A tryptophan in a loop between helices is the landmark of this site, with a phenylalanine, asparagines and glutamines around it. The target is a y4mF family transcriptional regulator from Gammaproteobacteria, possibly just one domain of it.

Target: METHEKIRLYREINQWSQEDMANQLHMSKNGYAKIEQGKTRLNTDRLKQIANVFGISVTELVSPNSIVVLGDGNSHNNINSYYGQGDTLEHENDKLKLIIEHQKQTIDRQQAQIETLEKLVNALQK

Starting nanobody: DVQLQESGGGLVQAGGSLRLSCAASGSSLTDYAVGWWRQAPGKEREFVARILRDGETVLADSVKGRFTISIDSAENTLALQMNRLKPEDTAVYYCFAVRAIQYWGQGTQVTVSS

Modelled complex:
């Protein structure tokens, strides 16, 4: 996995817009979009800035096929399974599982927000 | 993983101050890039403030000079000091922590009356 593809994956997992990333990096949306397209050469300073936004090291950001797995606290052993050993379909499956888990967490938070707003609406309609 | 709980929200008059707190459990906040988002009813969420993993603080232009973000690693808490509050600061404020994947708390309501 190329670094620019990994940057896009982390942004999408966190459901950040390209504008959100650009604002955090103090750059234009179009300039950021070129980074995700692989059309911009990334120097060390820019890589450090992007890694800092995601709360990871530059080594983690640039390492091929490494994805931090968050879960039960000892999931770091699963990172090595993404180093591109084995078949490409298995690698894509593992990435999709991480995306699905993060999307589930987002849905649960959104559902809680909807329930709170429904309580407010019900109170106002009494 | 990390569990986050916001507190300190409430109703305040314009020009007033509030201090939000975010208690973390399960992991140390120093292992994450941390910060605050906010979301007003019917609007997209908006970045407010962050402490990056290297300790650098970043604030949104709309709150720069009014808000201060800090971390107490001994108490494992993140704080947002909000001064000179305006009605447009009214929102649910969410604490977050990110290390590749972002965790959010349940939010605390801040309402600024004119």
């Amino acid at each position: 996995m190329e670094t620019h593809e990994k940057i896009r994956l982390y942004r999408e997992i966190n459901q950040w817009s390209q504008e959100d990333m650009a604002n955090q990096l103090h750059m234009s949306k179009n300039g950021y979009a070129k980074i995700e397209q692989g059309k911009t050469r990334l120097n060390t300073d820019r890589l450090k800035q992007i890694a800092n936004v995601f709360g990871i090291s530059v080594t983690e950001l640039v390492s091929p096929n490494s994805i931090v797995v968050l879960g039960d606290g000892n999931s770091h052993n699963n990172i090595n399974s993404y180093y591109g050993q084995g078949d490409t379909l298995e690698h894509e499956n593992d990435k999709l599982k991480l995306i699905i888990e993060h999307q589930k967490q987002t849905i649960d938070r959104q559902q809680a927000q909807i329930e709170t707003l429904e309580k407010l609406v019900n109170a106002l309609q009494k | 993983d990390v569990q986050l709980q916001e507190s300190g929200g409430g109703l305040v008059q314009a020009g007033g101050s509030l201090r939000l707190s975010c208690a973390a459990s399960g992991s140390s906040l120093t292992d994450y890039a941390v910060g605050w988002w906010r979301q007003a009813p019917g609007k997209e969420r908006e970045f407010v403030a962050r402490i990056l993993r290297d300790g650098e603080t970043v604030l949104a232009d709309s709150v720069k000079g009014r808000f201060t973000i800090s971390i107490d690693s001994a108490e494992n808490t993140l704080a947002l000091q909000m001064n000179r509050l305006k009605p447009e600061d009214t929102a649910v404020y969410y604490c977050f922590a990110v290390r590749a994947i972002q965790y959010w708390g349940q939010g605390t309501q801040v309402t600024v009356s004119s």

Both chains are numbered sequentially, without an antibody numbering scheme. All structures and binding changes here are computational predictions, not observations.

Initially, the nanobody's framework Trp37 lies against target Trp16, and its Arg45 forms a salt bridge with target Asp20. CDR2 meets the helix carrying target Asn52, while CDR3 reaches target Asn14 and Phe54. Every mutation is in the nanobody, and each variant is built on and compared with the best design so far.

## Variant 1: position 33

The mutation is Ala33 to Ser in CDR1, where alanine only grazes target Asn52, Val53 and Gly55. Computed binding stays about level, so alanine remains. Serine hydrogen bonds to the target's Asn52 backbone, perhaps only repaying the cost of shedding water.

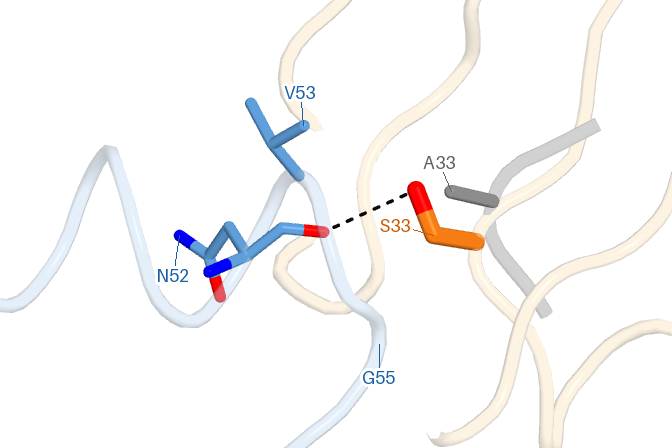
Ala33 to Ser near target Asn52, Val53 and Gly55, with the old side chain gray, the new one orange and target residues blue. Dashes in these pictures mark polar contacts in a single prediction; the description keeps to bonds found in a majority of the models.

## Variant 2: position 50

Arg50 to Met replaces a CDR2 residue that rests on target Val53 and hydrogen bonds to its backbone and to target Gln24. The modelled interaction gets weaker, and arginine stays. No reliable pose emerges, but methionine's inability to donate those bonds is a plausible cause.

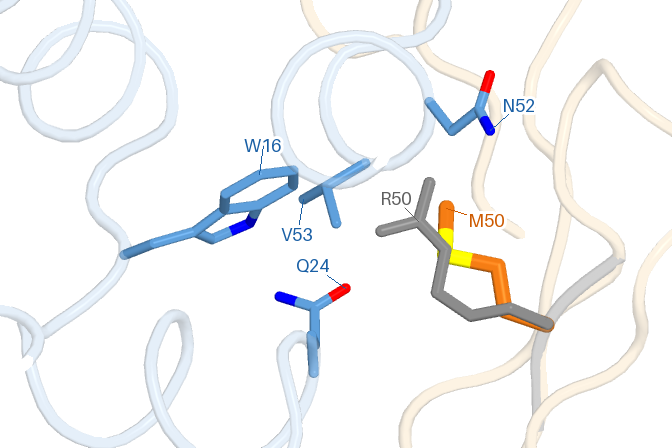
Arg50 to Met, overlaid on the earlier pose near target Gln24 and Val53.

## Variant 3: position 52

Leu52 to Gly removes a CDR2 side chain lying against target Asn52. Computed binding goes up sharply, making this the best design so far.

Glycine hardly meets the target, and binder Arg50 loses its bond to target Val53. However, binder Phe47 now reaches target Gln24, and binder Val58 and Leu59 reach target His26. Leucine may have kept the surfaces from settling together.

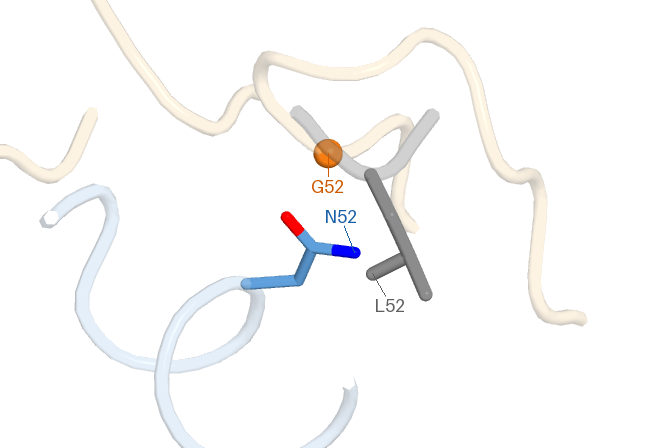
Leu52 to Gly beside target Asn52.

## Variant 4: positions 59 and 101

Leu59 to Gln comes with Ile101 to His. The leucine's backbone bonds to target His26, and the CDR3 isoleucine brushes target Ile13, Asn14 and His102. The pair is predicted to impair binding and is dropped.

Glutamine keeps the backbone bond and histidine meets target Val69, but binder Ala100 leaves target Val68. A polar ring may suit this greasy patch poorly, though neither mutation is isolated.

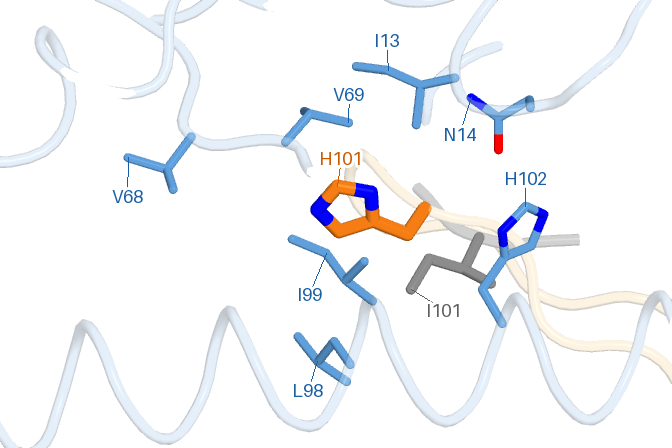
Ile101 to His near target Ile13, Val68, Val69 and His102.

## Variant 5: positions 32, 53 and 58

This variant combines Tyr32 to Phe, Arg53 to Gln and Val58 to Ile. The tyrosine has no lasting contact, the arginine bonds to the target's Gly55 backbone, and the valine touches target His26. Computed binding goes down, and none is kept.

Phenylalanine stays unengaged and isoleucine still meets His26. Glutamine touches Gly55 without the hydrogen bond, a loss that may outweigh new polar contacts elsewhere.

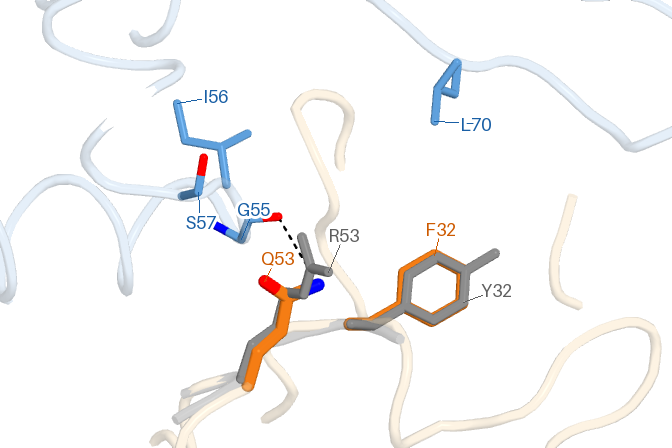
Arg53 to Gln and Tyr32 to Phe, with target Gly55, Ile56 and Leu70.

## Variant 6: positions 50, 99 and 103

Here we have Arg50 to Tyr, Arg99 to Tyr and Tyr103 to Trp. Arg50 contacts target Gln24 and Val53; in CDR3, Arg99 leans on target Leu70 and Tyr103 bonds to its backbone. The set is predicted to weaken binding severely and is discarded. Without a dependable pose the cause is unclear, although losing Arg50 was also unfavorable in variant 2.

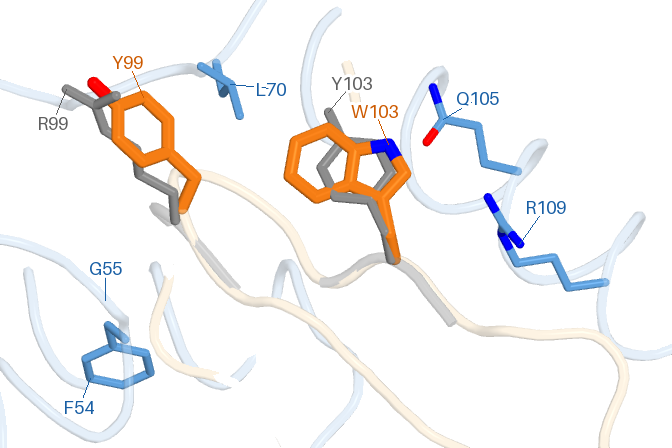
Arg99 to Tyr and Tyr103 to Trp, overlaid on the earlier pose near target Phe54, Leu70 and Arg109.

## Variant 7: positions 33, 58 and 102

Ala33 to Ser returns alongside Val58 to Phe and Gln102 to Ser. The alanine skims target Asn52, the valine touches target His26, and the glutamine contacts and hydrogen bonds to target Asn14 and Trp16. The modelled interaction gets stronger, and all three carry forward.

Ser33 bonds to the target's Asn52 backbone, Phe58 spans target Gln24 and His26, and Ser102 bonds to target Asn14 through both backbone and side chain. The ring's wider coverage could help, but the credit cannot be divided.

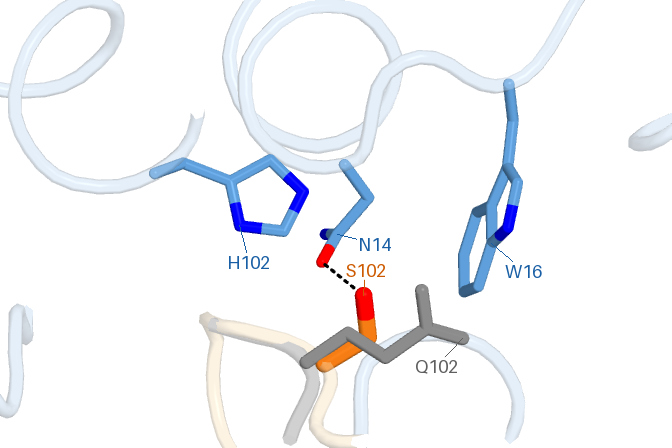
Gln102 to Ser beside target Asn14 and Trp16.

## Variant 8: position 28

Ser28 to Thr alters a CDR1 residue with no persistent target contact. Predicted binding is essentially unchanged, and serine stays. Threonine is equally detached, which probably explains the indifference.

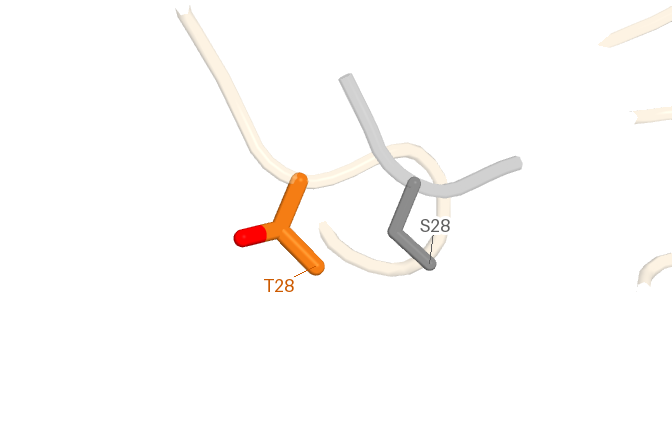
Ser28 to Thr, with no target residue close enough to draw.

## Variant 9: positions 31, 101 and 102

The mutations are Asp31 to Ser, Ile101 to Leu and Ser102 to Gln. The aspartate makes no regular contact, the isoleucine rests on target Leu70 and His102, and the serine bonds to target Asn14. Computed binding holds roughly steady, so these are not adopted.

The pose shifts, and position 31 remains free. Glutamine regains target Trp16, but leucine makes only glancing contacts and binder Ala100 leaves target Tyr10. Gains and losses may cancel.

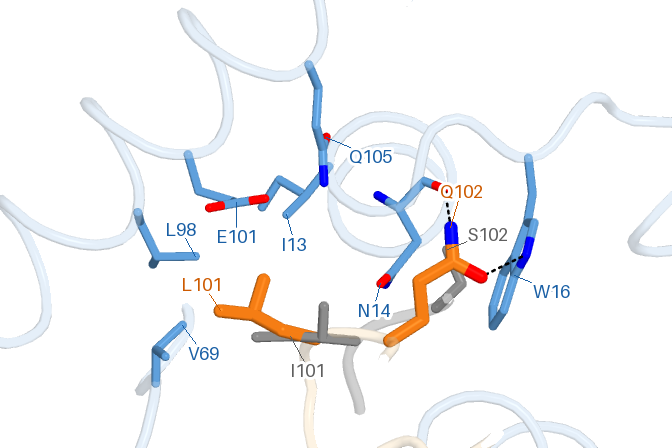
Ile101 to Leu and Ser102 to Gln near target Ile13, Asn14, Trp16 and Leu98.

## Variant 10: positions 57 and 59

Thr57 to Ile and Leu59 to Gly change CDR2 residues that currently have no stable target contact. Together they are predicted to boost binding, giving a new best design so far.

Neither new residue engages the target either. Instead, binder Glu56 and the backbone of binder Arg53 gain hydrogen bonds to target Asn52, and binder Phe47 reaches target Asn23, while some packing on target Val53 and Gly55 goes. The effect seems indirect, perhaps a reseating of the loop.

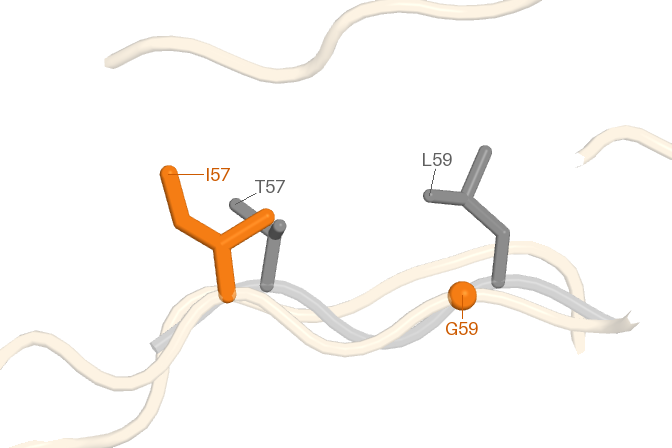
Thr57 to Ile and Leu59 to Gly, with no target residue near enough to show.

## Variant 11: positions 33, 53 and 98

Ser33 to Ala joins Arg53 to Gln and Val98 to Thr. Serine bonds to the target's Asn52 backbone, arginine bonds to target Asn52 and Gly55, and valine sits against target Phe54. Computed binding goes down steeply, and the set is rejected.

Those hydrogen bonds all disappear, and binder Trp104 leaves target Trp16. Threonine still meets Phe54, but brings a hydroxyl to an aromatic surface. The penalties probably add up.

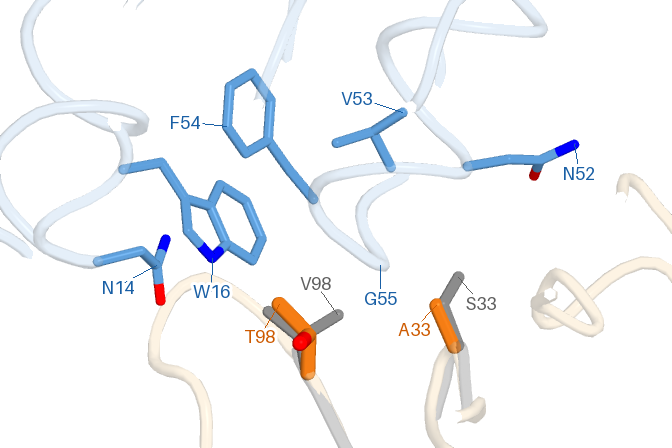
Val98 to Thr and Ser33 to Ala near target Asn52 and Phe54, with the old binder overlaid on the new pose.

## Variant 12: position 52

Gly52 to Val adds a side chain where glycine scarcely reaches target Asn52. The modelled interaction gets much weaker, so glycine stays.

Valine presses on Asn52, while binder Arg53 loses its bond there, binder Arg50 loses its bond to target Gln24, and binder Phe47 leaves target Asn23. Like leucine, valine apparently takes up room the interface needs.

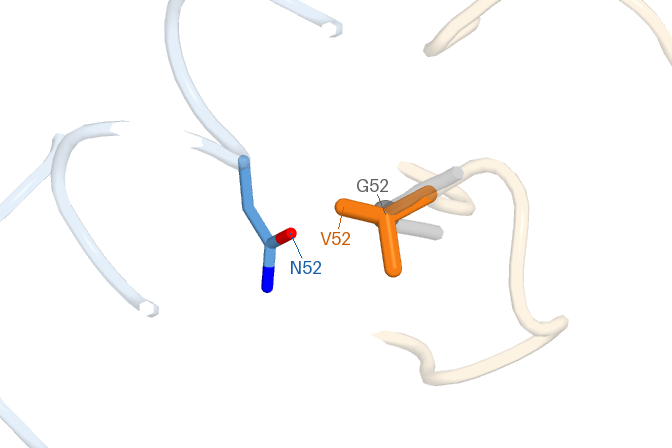
Gly52 to Val against target Asn52.

## Variant 13: position 54

Asp54 to Ser shortens a CDR2 residue that hydrogen bonds to target Asn52. This is predicted to diminish binding and is not retained. Serine makes only faint contact, and binder Arg53 also loses its Asn52 bond. The carboxylate likely accepts a bond from the amide that helps position the loop.

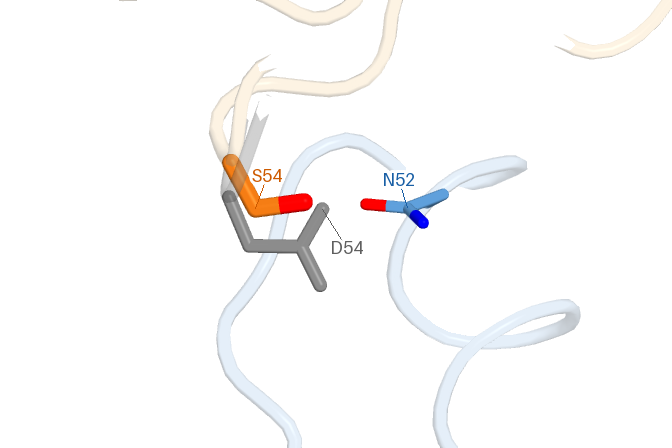
Asp54 to Ser next to target Asn52.

## Variant 14: positions 33 and 54

Ser33 to Gln is paired with Asp54 to His; both original residues bond to target Asn52. Computed binding goes down a long way, and neither is kept.

Glutamine bonds to the backbone of target Asn52 and Val53, but histidine finds no steady partner, and binder Arg53 again lets go of Asn52. Losing aspartate probably contributes, and the longer glutamine may add crowding.

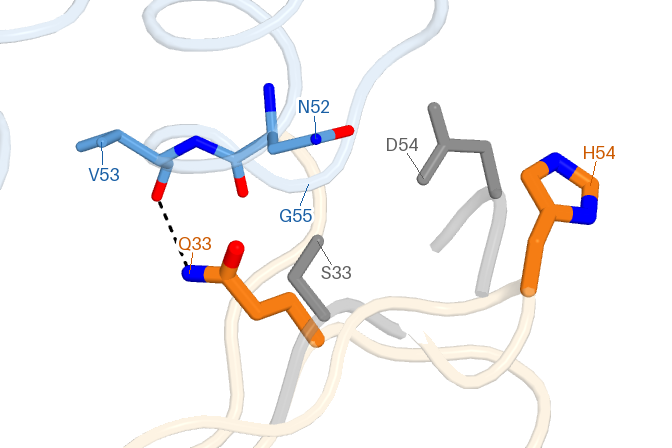
Ser33 to Gln and Asp54 to His near target Asn52, Val53 and Gly55.

## Variant 15: positions 98 and 100

Val98 to Thr is tried with Ala100 to Pro. Valine touches target Phe54, while alanine nestles against target Tyr10 and Val68 and uses its backbone to bond to target Asn14 and Phe54. The pair is predicted to weaken binding and is set aside.

Threonine still touches Phe54. Proline contacts target Tyr10 and Ile56 and keeps the Asn14 bond, but loses the backbone pairing with Phe54, presumably because it has no amide hydrogen. Either mutation could contribute.

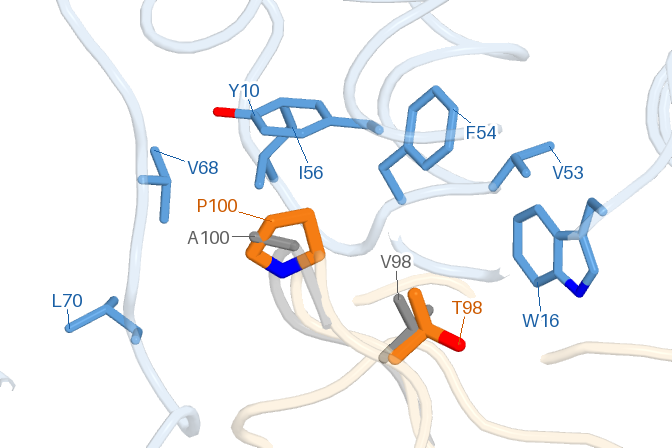
Ala100 to Pro and Val98 to Thr near target Tyr10, Phe54 and Ile56.

## Variant 16: positions 54, 56 and 102

This set is Asp54 to His, Glu56 to Tyr and Ser102 to Val. Both acids bond to target Asn52, and serine bonds to target Asn14. It is predicted to impair binding greatly and is dropped. No trustworthy pose is available, but replacing three hydrogen-bonding side chains at once is a reasonable suspect.

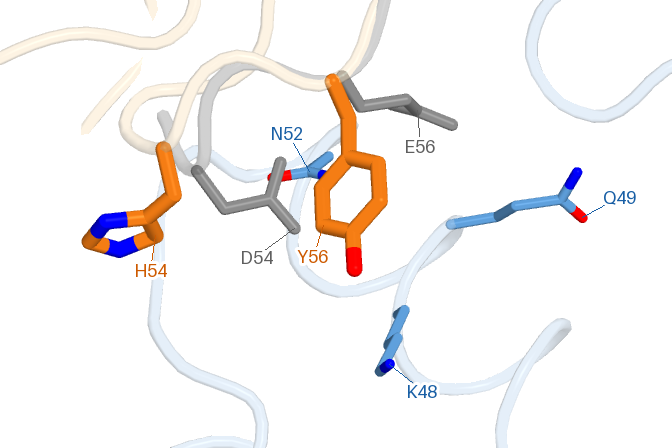
Glu56 to Tyr and Asp54 to His, overlaid on the earlier pose near target Lys48, Gln49 and Asn52.

## What this target wants

The best design overall is variant 10, carrying Ala33 to Ser, Leu52 to Gly, Thr57 to Ile, Val58 to Phe, Leu59 to Gly and Gln102 to Ser. Its interface is modelled with confidence, and its predicted binding is far stronger than the starting nanobody's.

Final sequence: DVQLQESGGGLVQAGGSLRLSCAASGSSLTDYSVGWWRQAPGKEREFVARIGRDGEIFGADSVKGRFTISIDSAENTLALQMNRLKPEDTAVYYCFAVRAISYWGQGTQVTVSS

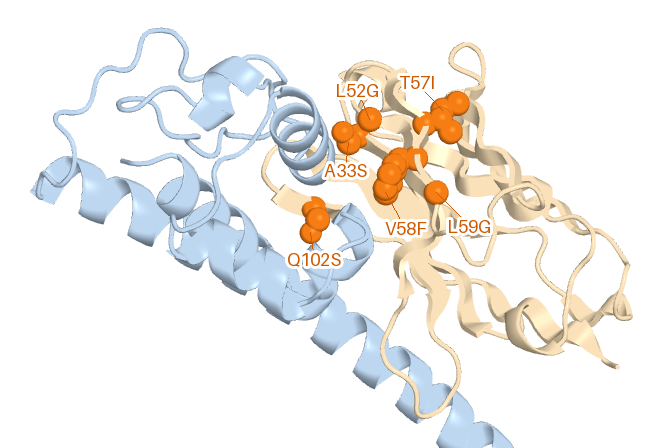
The final complex, with the target pale blue, the binder pale orange and side chains that differ from the start as orange spheres.

The predictions favor surrounding target Asn52 with hydrogen bonds from binder Ser33, Asp54, Glu56 and the Arg53 backbone, with glycine at binder position 52 leaving room. They also favor arginines at binder positions 50 and 53, reaching the backbone of target Gln24 and Gly55.

In the preferred model, binder Trp37, Phe47, Phe58 and Trp104 cover the stretch from target Trp16 to His26, beside the salt bridge from binder Arg45 to target Asp20. CDR3 sets nonpolar Val98, Ala100 and Ile101 against target Phe54, Tyr10 and Leu70, while Ser102 bonds to target Asn14.

The clearest things to avoid, according to the predictions, are bulk at binder position 52 and giving up Arg50 or Asp54. Glutamine at 53, polar residues at 98 or 101 and proline at 100 also look unfavorable, though they were only tried in combinations.